The target is a HigA family addiction module antitoxin from Pseudomonadota, or possibly one domain of it: MRTITRNAGIRQHNPPHPGEVLAGLWMGPLGLTVTAVADALGVSRKTVSKIVNGGGAITPEMAMRLELAFGASAQSWLGHQSAYDLWQVEQERARLAKQVQRIPQAA

The starting binder is a nanobody (VHH) of 117 residues: QVQLVESGGGLVQAGGSLRLSCAASGITSRLNLMAWYRQDPGKQRALVARITSVGLTGYDDSVKGRFTISRDNAKNTVHLQMNSLKPEDTAVYYCNALDFDLYKEYWGQGTQVTVSS

Predicted starting complex, target first:
């Protein structure tokens, strides 16, 4: 499992997909299968499998389901998803910079 | 500063029991995952048992049925009840906690458990 250190106010470098976090920090150590997690969350096995394999995002509804099932806050899950998503977009910074103009500051 | 303090280690005869305790202090956010790890000389720390803030538990196969992890969320403590101890359970045991918001791990100083035959 990848261990990630977060520093407040500094964007995290190459964070794992939150599904990797779910599998590595929670499911593995607790001996939980995809089926058991899907049952606990009230969703399909396919939904959980997509998330743990990095193909599905944690939506606000899924974050709430995870809070109810595991006790870690929905805001924590969404924060991990946001950190992952921002890292993916960071790899496109140069492309986006060509499309976006700095708003001028008043002189 | 967050601090974890273990207690309850010691020397015990095979077949005996010990109860390890770990108290957390200085914590400003919830500890979502707490655990006990063990370390043998020259090896990496290995997970023994883990417990979530809602009481879900997981155990290494070698301790299932003999060890029980529990926590008291109001006191921010975790315990490891170690029954039917064997000489191979001899190790330094470390308390571990994770603040999931920060992905920050905390470790205790370790407590020695020695099981004589």
């Amino acid at each position: 499992m990848r261990t990630i250190t977060r520093n407040a106010g500094i964007r995290q470098h190459n964070p794992p997909h939150p599904g990797e976090v779910l599998a590595g920090l929670w499911m593995g150590p607790l001996g939980l299968t995809v089926t058991a997690v899907a049952d606990a969350l009230g969703v399909s096995r396919k939904t959980v499998s997509k998330i743990v394999n990095g193909g599905g995002a944690i939506t606000p509804e899924m974050a709430m389901r995870l809070e109810l099932a595991f006790g870690a806050s929905a805001q924590s899950w969404l924060g991990h998803q946001s950190a992952y998503d921002l890292w993916q977009v960071e790899q496109e910074r140069a492309r986006l910079a060509k499309q976006v103009q700095r708003i001028p500051q008043a002189a | 500063q967050v601090q974890l303090v273990e207690s309850g280690g010691g020397l015990v005869q095979a077949g005996g029991s010990l109860r390890l305790s770990c108290a957390a202090s200085g914590i400003t956010s919830r500890l979502n995952l707490m655990a006990w790890y063990r370390q043998d000389p020259g090896k990496q720390r290995a997970l023994v048992a883990r417990i979530t803030s809602v009481g879900l538990t997981g155990y290494d196969d070698s301790v299932k049925g003999r060890f029980t992890i529990s926590r008291d969320n109001a006191k921010n403590t975790v315990h490891l009840q170690m029954n039917s101890l064997k000489p191979e359970d001899t190790a330094v045991y470390y308390c571990n906690a994770l603040d999931f918001d920060l992905y920050k791990e905390y470790w205790g100083q370790g407590t020695q458990v020695t099981v004589s035959s």

The site combines the target's helical residues V21, L25, W26, P29, L30, A69, F70, S76, W77 and H80 with loop residues N7, P16, G71, A72 and S73. Much of this surface is nonpolar. The nanobody meets it with L33 in CDR1, L47 in the framework, R50, T52, V54 and L56 in CDR2, and F100, D101 and Y103 in CDR3. Numbering is sequential along each chain and follows no antibody scheme.

All structures here are predicted, and the effect of each change is inferred from those predictions, not measured. Every variant is made from, and compared with, the best design so far, called the incumbent. Changes are always in the binder.

## Variant 1: F100Y

F100Y adds a hydroxyl to a CDR3 ring that sits among the target's V21, W26, A72, S76, W77 and H80, while its backbone hydrogen-bonds to H80. The change is predicted to diminish binding, and the starting design remains the incumbent. The variant has no reliable placement on the target. A plausible reason is that this largely nonpolar pocket offers the hydroxyl neither room nor a partner.

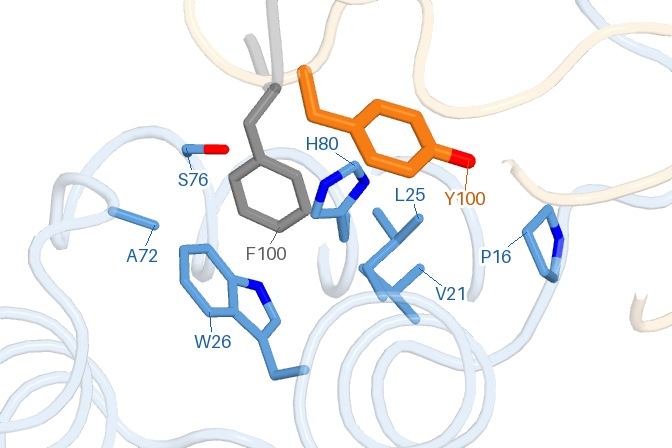
F100Y near target V21, W26 and H80, with the old side chain gray, the new one orange and target residues blue. In every panel, a dashed line is a polar contact in that particular model; the text counts only contacts that most of the models share.

## Variant 2: L98F and Y103F

Both changes lie in CDR3. L98 only grazes target L25, whereas Y103 lies against target I4, R6, V21, L25 and H80 and hydrogen-bonds to H80. Predicted affinity increases, and both changes are carried forward.

The binder shifts. F98 now rests against L25, and F103 keeps V21 and H80 while giving up the other contacts, including the hydrogen bond. Better nonpolar packing at 98 may outweigh those losses, but the two changes cannot be credited separately.

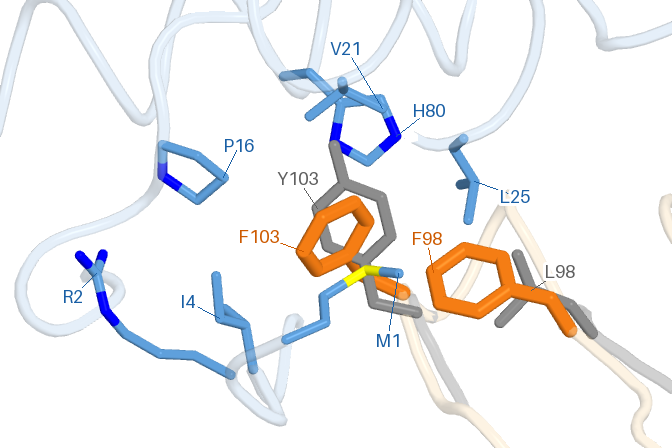
L98F and Y103F with target V21, L25 and H80.

## Variant 3: N32D

N32D turns an amide into a carboxylate in CDR1, where N32 brushes target W26, G71 and A72. The result is a large predicted gain, and D32 joins the incumbent.

D32 makes the same light contacts and also reaches target S73. Elsewhere, binder T52 loses contact with target W26, and binder F100 with target L25. These differences do not explain so large a gain. The aspartate might steady the loop or improve the electrostatics, but that is conjecture.

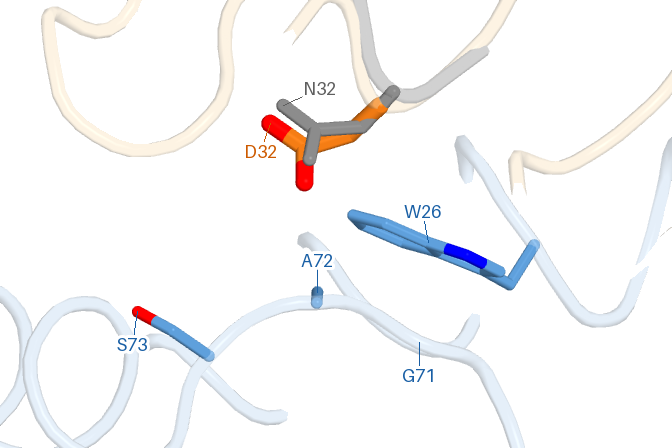
N32D beside target W26, G71, A72 and S73.

## Variant 4: L33R and F98V

L33 lies against target L25 and W26, and F98 shares L25. Making the first charged and the second smaller is strongly disfavored by the calculation, so the incumbent stays. The binder adopts a different pose, with R33 lacking any consistent contact and V98 meeting target I10. Probably the pair no longer supplies the nonpolar cover that suits L25.

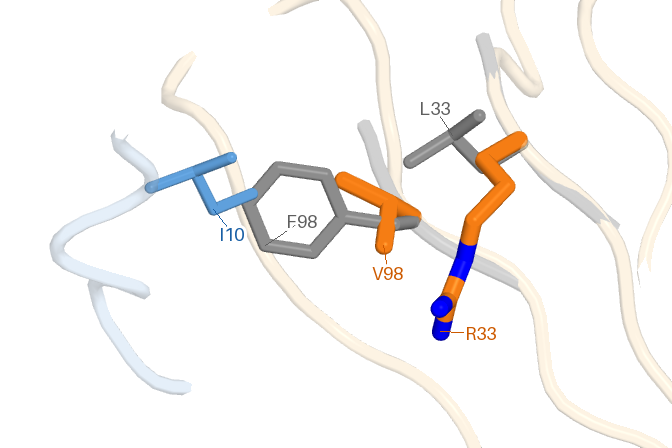
L33R and F98V with target I10, the old binder laid onto the new pose.

## Variant 5: F98M and F100A

F98M puts a flexible chain against target L25, and F100A removes the ring from the pocket between target V21, W26 and H80. Predicted affinity decreases sharply, and neither is kept. No dependable complex emerges. An emptied pocket is the likeliest cause, although the methionine is not tested alone.

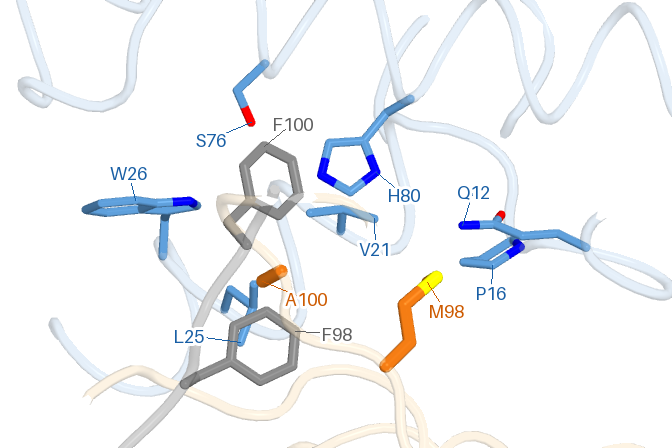
F98M and F100A near target V21, L25, W26 and H80.

## Variant 6: D32T and L56I

D32T removes the charge beside target W26 and G71 to S73. L56I moves the branch point of a CDR2 side chain that touches target L30 and F70. Together they are expected to hurt badly, and both are dropped. The binder's position becomes uncertain. Losing the aspartate would fit the lesson of variant 3, but isoleucine may also be a poorer shape for this patch.

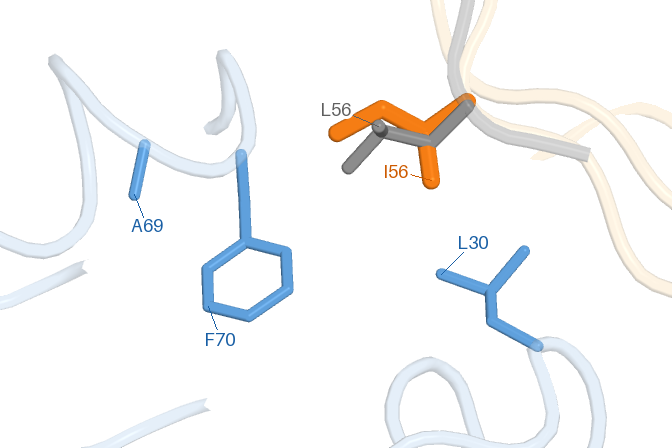
L56I near target L30, A69 and F70, the variant laid onto the earlier design's pose.

## Variant 7: L33F and T52I

These changes add nonpolar bulk at L33, which meets target L25 and W26, and at T52, which meets target L30. A large predicted loss follows, leaving the incumbent in place.

The binder docks differently, with F33 against target P16, V21 and H80, and I52 against target E20, G24 and L25. The larger side chains may not fit the original arrangement. Finding new hydrophobic contacts does not in itself improve a design.

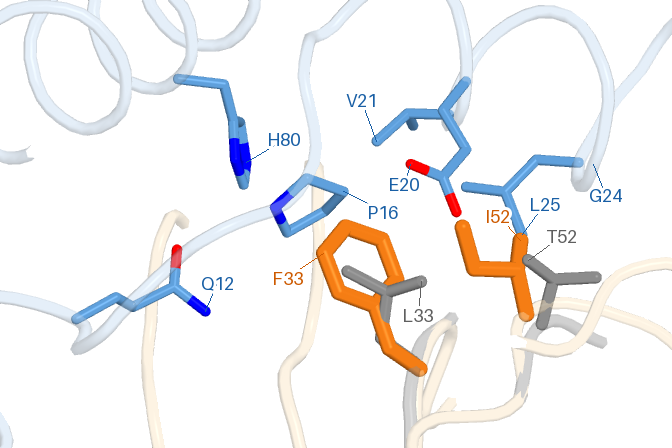
L33F and T52I with target P16, E20, V21, G24, L25 and H80, the old binder laid onto the new pose.

## Variant 8: G58D and Y59V

In CDR2, G58 lightly touches target P29 and L30, and Y59 just reaches P29. The calculation strongly disfavors the pair, which is discarded. The model cannot settle on a binding mode. Aspartate may crowd a close, nonpolar approach, while losing the tyrosine could disturb the nanobody's own packing.

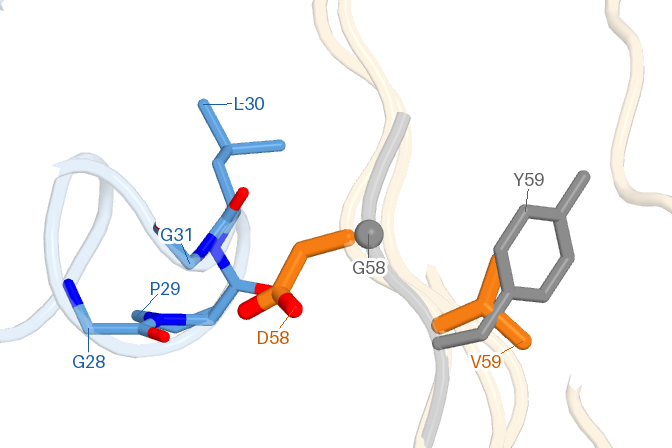
G58D and Y59V near target P29 and L30, the variant laid onto the earlier design's pose.

## Variant 9: F100Y and D101K

F100Y again adds a hydroxyl in the pocket by target W26 and W77, while D101K reverses the charge of a residue hydrogen-bonded to target S76. The combination is predicted to diminish binding greatly and is set aside. There is no trustworthy pose to inspect. Tyrosine was already unfavorable alone, and lysine probably adds to the cost because it cannot accept a hydrogen bond as aspartate does.

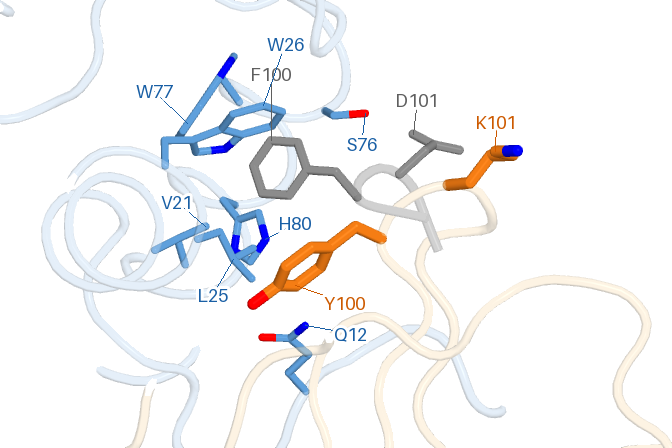
F100Y and D101K near target W26, S76, W77 and H80.

## Variant 10: L56Y and F100L

L56Y places a larger, aromatic residue at the contact with target L30 and F70, and F100L makes the pocket residue aliphatic. Predicted affinity falls steeply, so the incumbent holds.

In a shifted pose, Y56 has no lasting contact. L100 touches target V21, L25 and H80 and forms a backbone hydrogen bond to S76, but it no longer lies against W26, A72 or W77. Leucine seems to fill the pocket less fully, though both contact regions are disturbed at once.

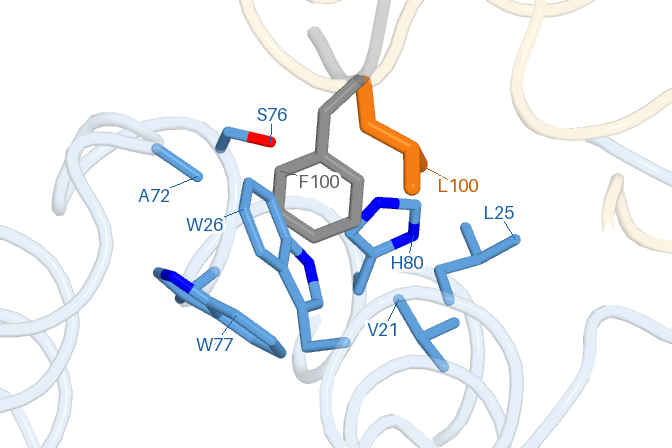
F100L among target V21, L25, W26, S76 and H80.

## Variant 11: T52V and F100I

T52V swaps a hydroxyl for a methyl beside target L30, and F100I puts a branched chain where the ring meets target W26 and W77. This variant brings a severe predicted loss and is not retained. Its docking is unresolved. Isoleucine probably cannot reproduce the flat ring's fit, and the part played by valine remains unknown.

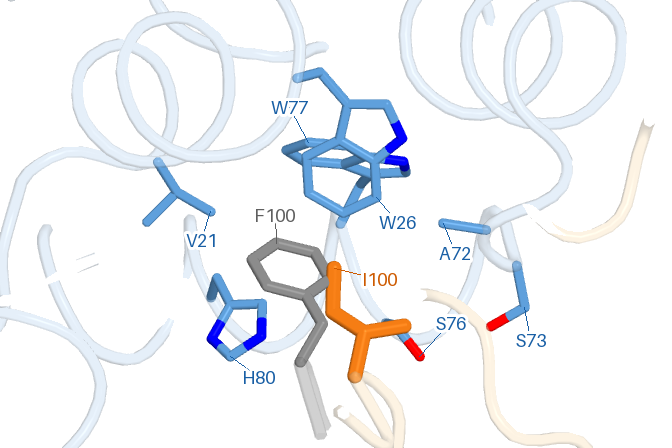
F100I near target V21, W26, W77 and H80.

## Variant 12: G58Q and D101K

G58Q adds a long, neutral side chain next to target P29 and L30, and D101K replaces the hydrogen-bond partner of target S76. The changes are expected to hurt considerably, and the incumbent stands. Again the binder has no well-defined position. Crowding at 58 and loss of the acceptor at 101 are both credible causes.

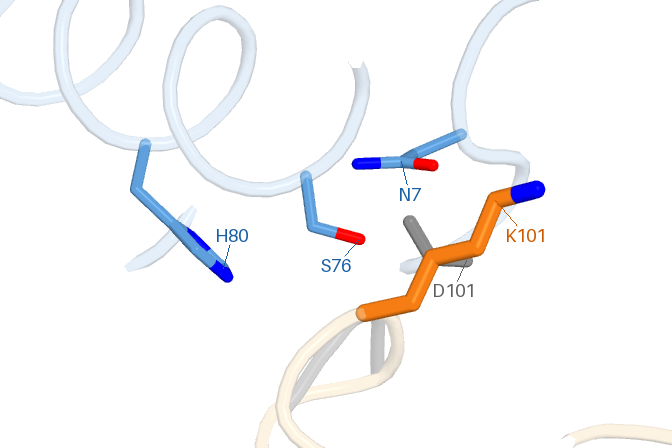
D101K near target N7, S76 and H80, the variant laid onto the earlier design's pose.

## Variant 13: D101L and F103L

Leucine replaces both D101, bonded to target S76, and F103, which rests on target V21 and H80. The variant is heavily disfavored by the calculation and goes no further.

The pose moves. L101 touches S76 without a hydrogen bond, L103 retains only H80, and binder L56 loses target L30. Giving up both a polar link and a broad ring may loosen CDR3 enough to affect the far side of the interface.

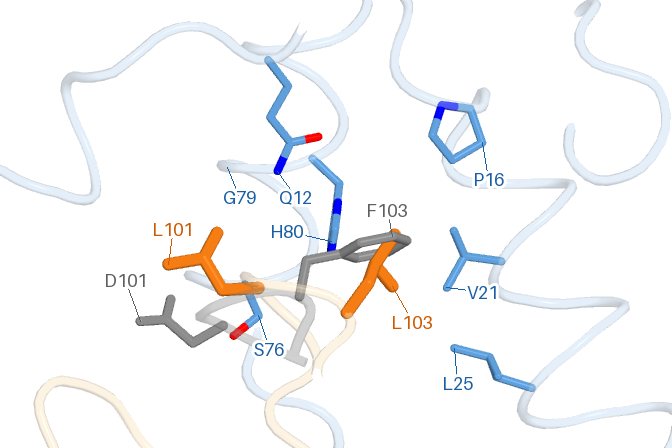
D101L and F103L with target V21, S76 and H80.

## Variant 14: G58S and D101G

G58S adds a small polar side chain by target P29 and L30, while D101G removes the one that bonds to target S76. Predicted affinity decreases markedly, and neither change is adopted.

S58 hydrogen-bonds to the backbone of P29 and contacts L30, but G101 only skims S76 and H80. Binder L47 also loses target P29, and binder L56 loses target F70. Even serine may act as a wedge here, so a new hydrogen bond need not mean a net gain.

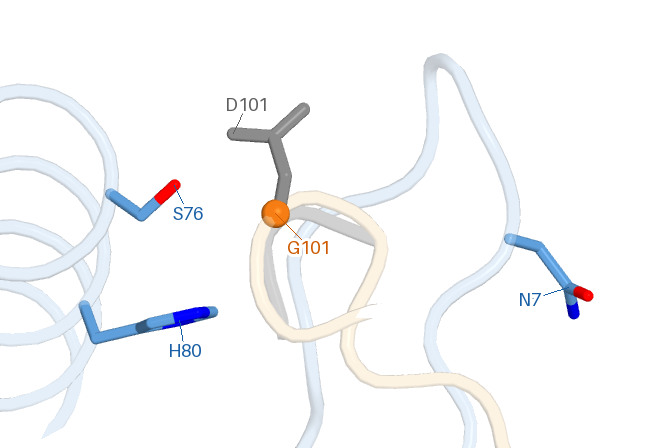
D101G near target N7, S76 and H80.

## Variant 15: G58E

G58E alone alters the glycine that skirts target P29 and L30. It produces a large predicted loss, and glycine stays. No convincing complex is found. This isolates position 58, and since every variant with a side chain there fares poorly, lack of room is a more general explanation than charge. Glycine's backbone freedom might also matter.

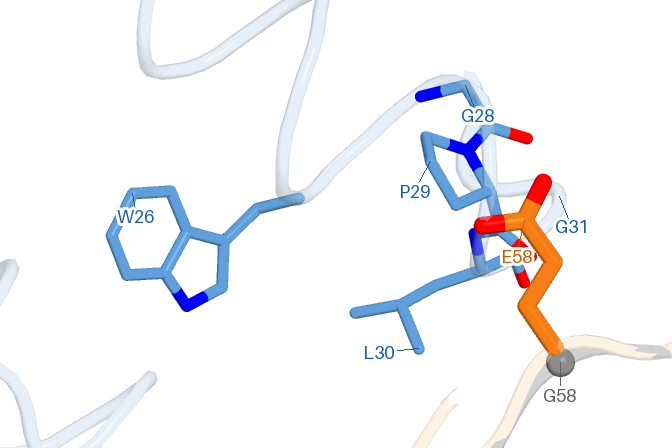
G58E near target G28, P29 and L30, the variant laid onto the earlier design's pose.

## Variant 16: G58S and F100L

Serine returns beside target P29 and L30, now with leucine in the pocket lined by target V21, W26 and W77. The pairing is predicted to diminish binding substantially, leaving the incumbent unchanged. Its placement is too uncertain to read contacts from. Each change has appeared in another unfavorable pair, which casts suspicion on both without isolating either.

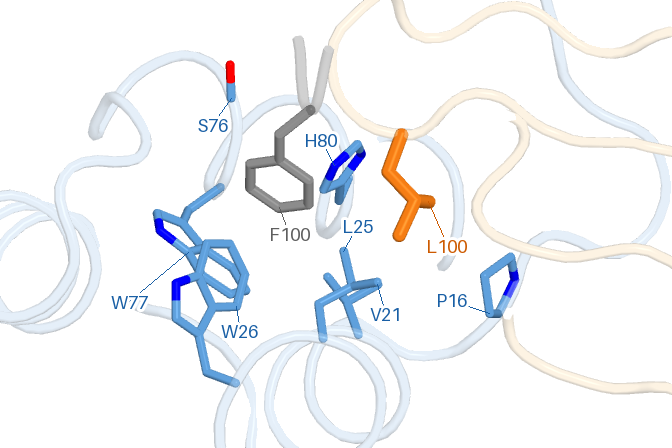
F100L near target V21, W26, W77 and H80.

## Variant 17: V54S and D101N

V54S makes a contact with target F70 smaller and polar. D101N keeps the shape of the partner of target S76 but removes its charge. The calculation disfavors this variant by a wide margin, and it is dropped. No clear pose forms. Asparagine can still accept a hydrogen bond, so the cause may be the missing charge, the reduced cover of F70, or both.

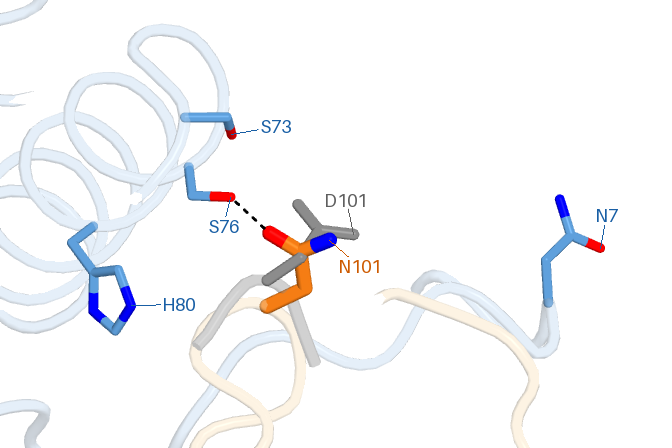
D101N near target S73, S76 and H80.

## Variant 18: F103E

F103E puts a carboxylate in place of the ring lying on target V21 and H80. It is expected to hurt greatly, so F103 remains. The model fails to place the binder with any certainty. Glutamate likely sacrifices the ring's packing and brings a charge that is costly to bury against valine.

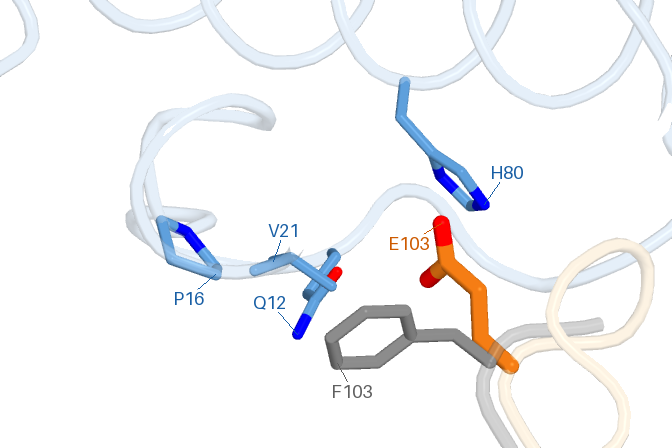
F103E near target P16, V21 and H80, the variant laid onto the earlier design's pose.

## Variant 19: S53E and K104E

S53 in CDR2 makes glancing contact with target F70 and G71, and K104 in CDR3 has no persistent contact. Changing both to glutamate is predicted to boost binding, and this variant becomes the incumbent.

E53 only brushes G71, and E104 still makes no regular contact, so direct interactions do not account for the gain. A more negative binder may suit the target electrostatically, but neither change is tested alone.

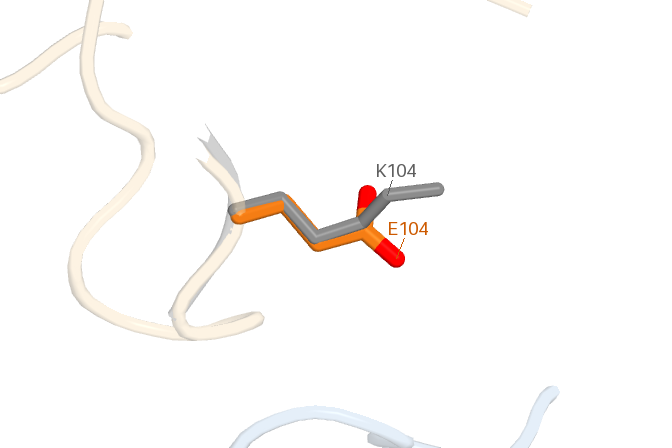
K104E, with no target residue close enough to be drawn.

## The resulting design

The best design overall is variant 19, which carries N32D, S53E, L98F, Y103F and K104E: QVQLVESGGGLVQAGGSLRLSCAASGITSRLDLMAWYRQDPGKQRALVARITEVGLTGYDDSVKGRFTISRDNAKNTVHLQMNSLKPEDTAVYYCNAFDFDLFEEYWGQGTQVTVSS

It is strongly favored over the start by the calculation, and its interface is confidently modelled. That interface includes hydrogen bonds from binder R30 to the backbone of target G71, and from binder R50 to the backbone of target L25.

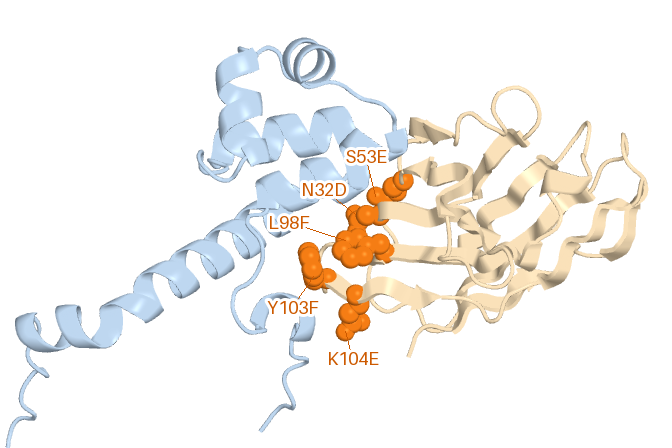
The whole final complex, with the target pale blue, the binder pale orange and side chains that differ from the start as orange spheres.

## What the target wants

The predictions favor phenylalanine at binder position 100, filling the pocket formed by target V21, W26, A72, S76, W77 and H80. Tyrosine is disfavored there, as is every pair containing a smaller residue at 100. Around it, they favor F103 on target V21 and H80, F98 and L33 over target L25, and D101 hydrogen-bonding to target S76.

On the other side, the favored design covers target P29 with L47 and R50, and target L30 and F70 with the modest side chains of T52, V54 and L56. Glycine is preferred at 58. Support for the particular residues at 33, 52, 54, 56, 98 and 101 comes only from paired changes, so it is less firm.

At the rim, the predictions favor aspartate at 32 and the glutamate pair at 53 and 104, for reasons the contacts leave open. They argue against carrying that negative charge to positions 58 or 103, adding bulk to the nonpolar contacts at 33, 52 and 56, or giving up the rings and the aspartate with which CDR3 holds the target.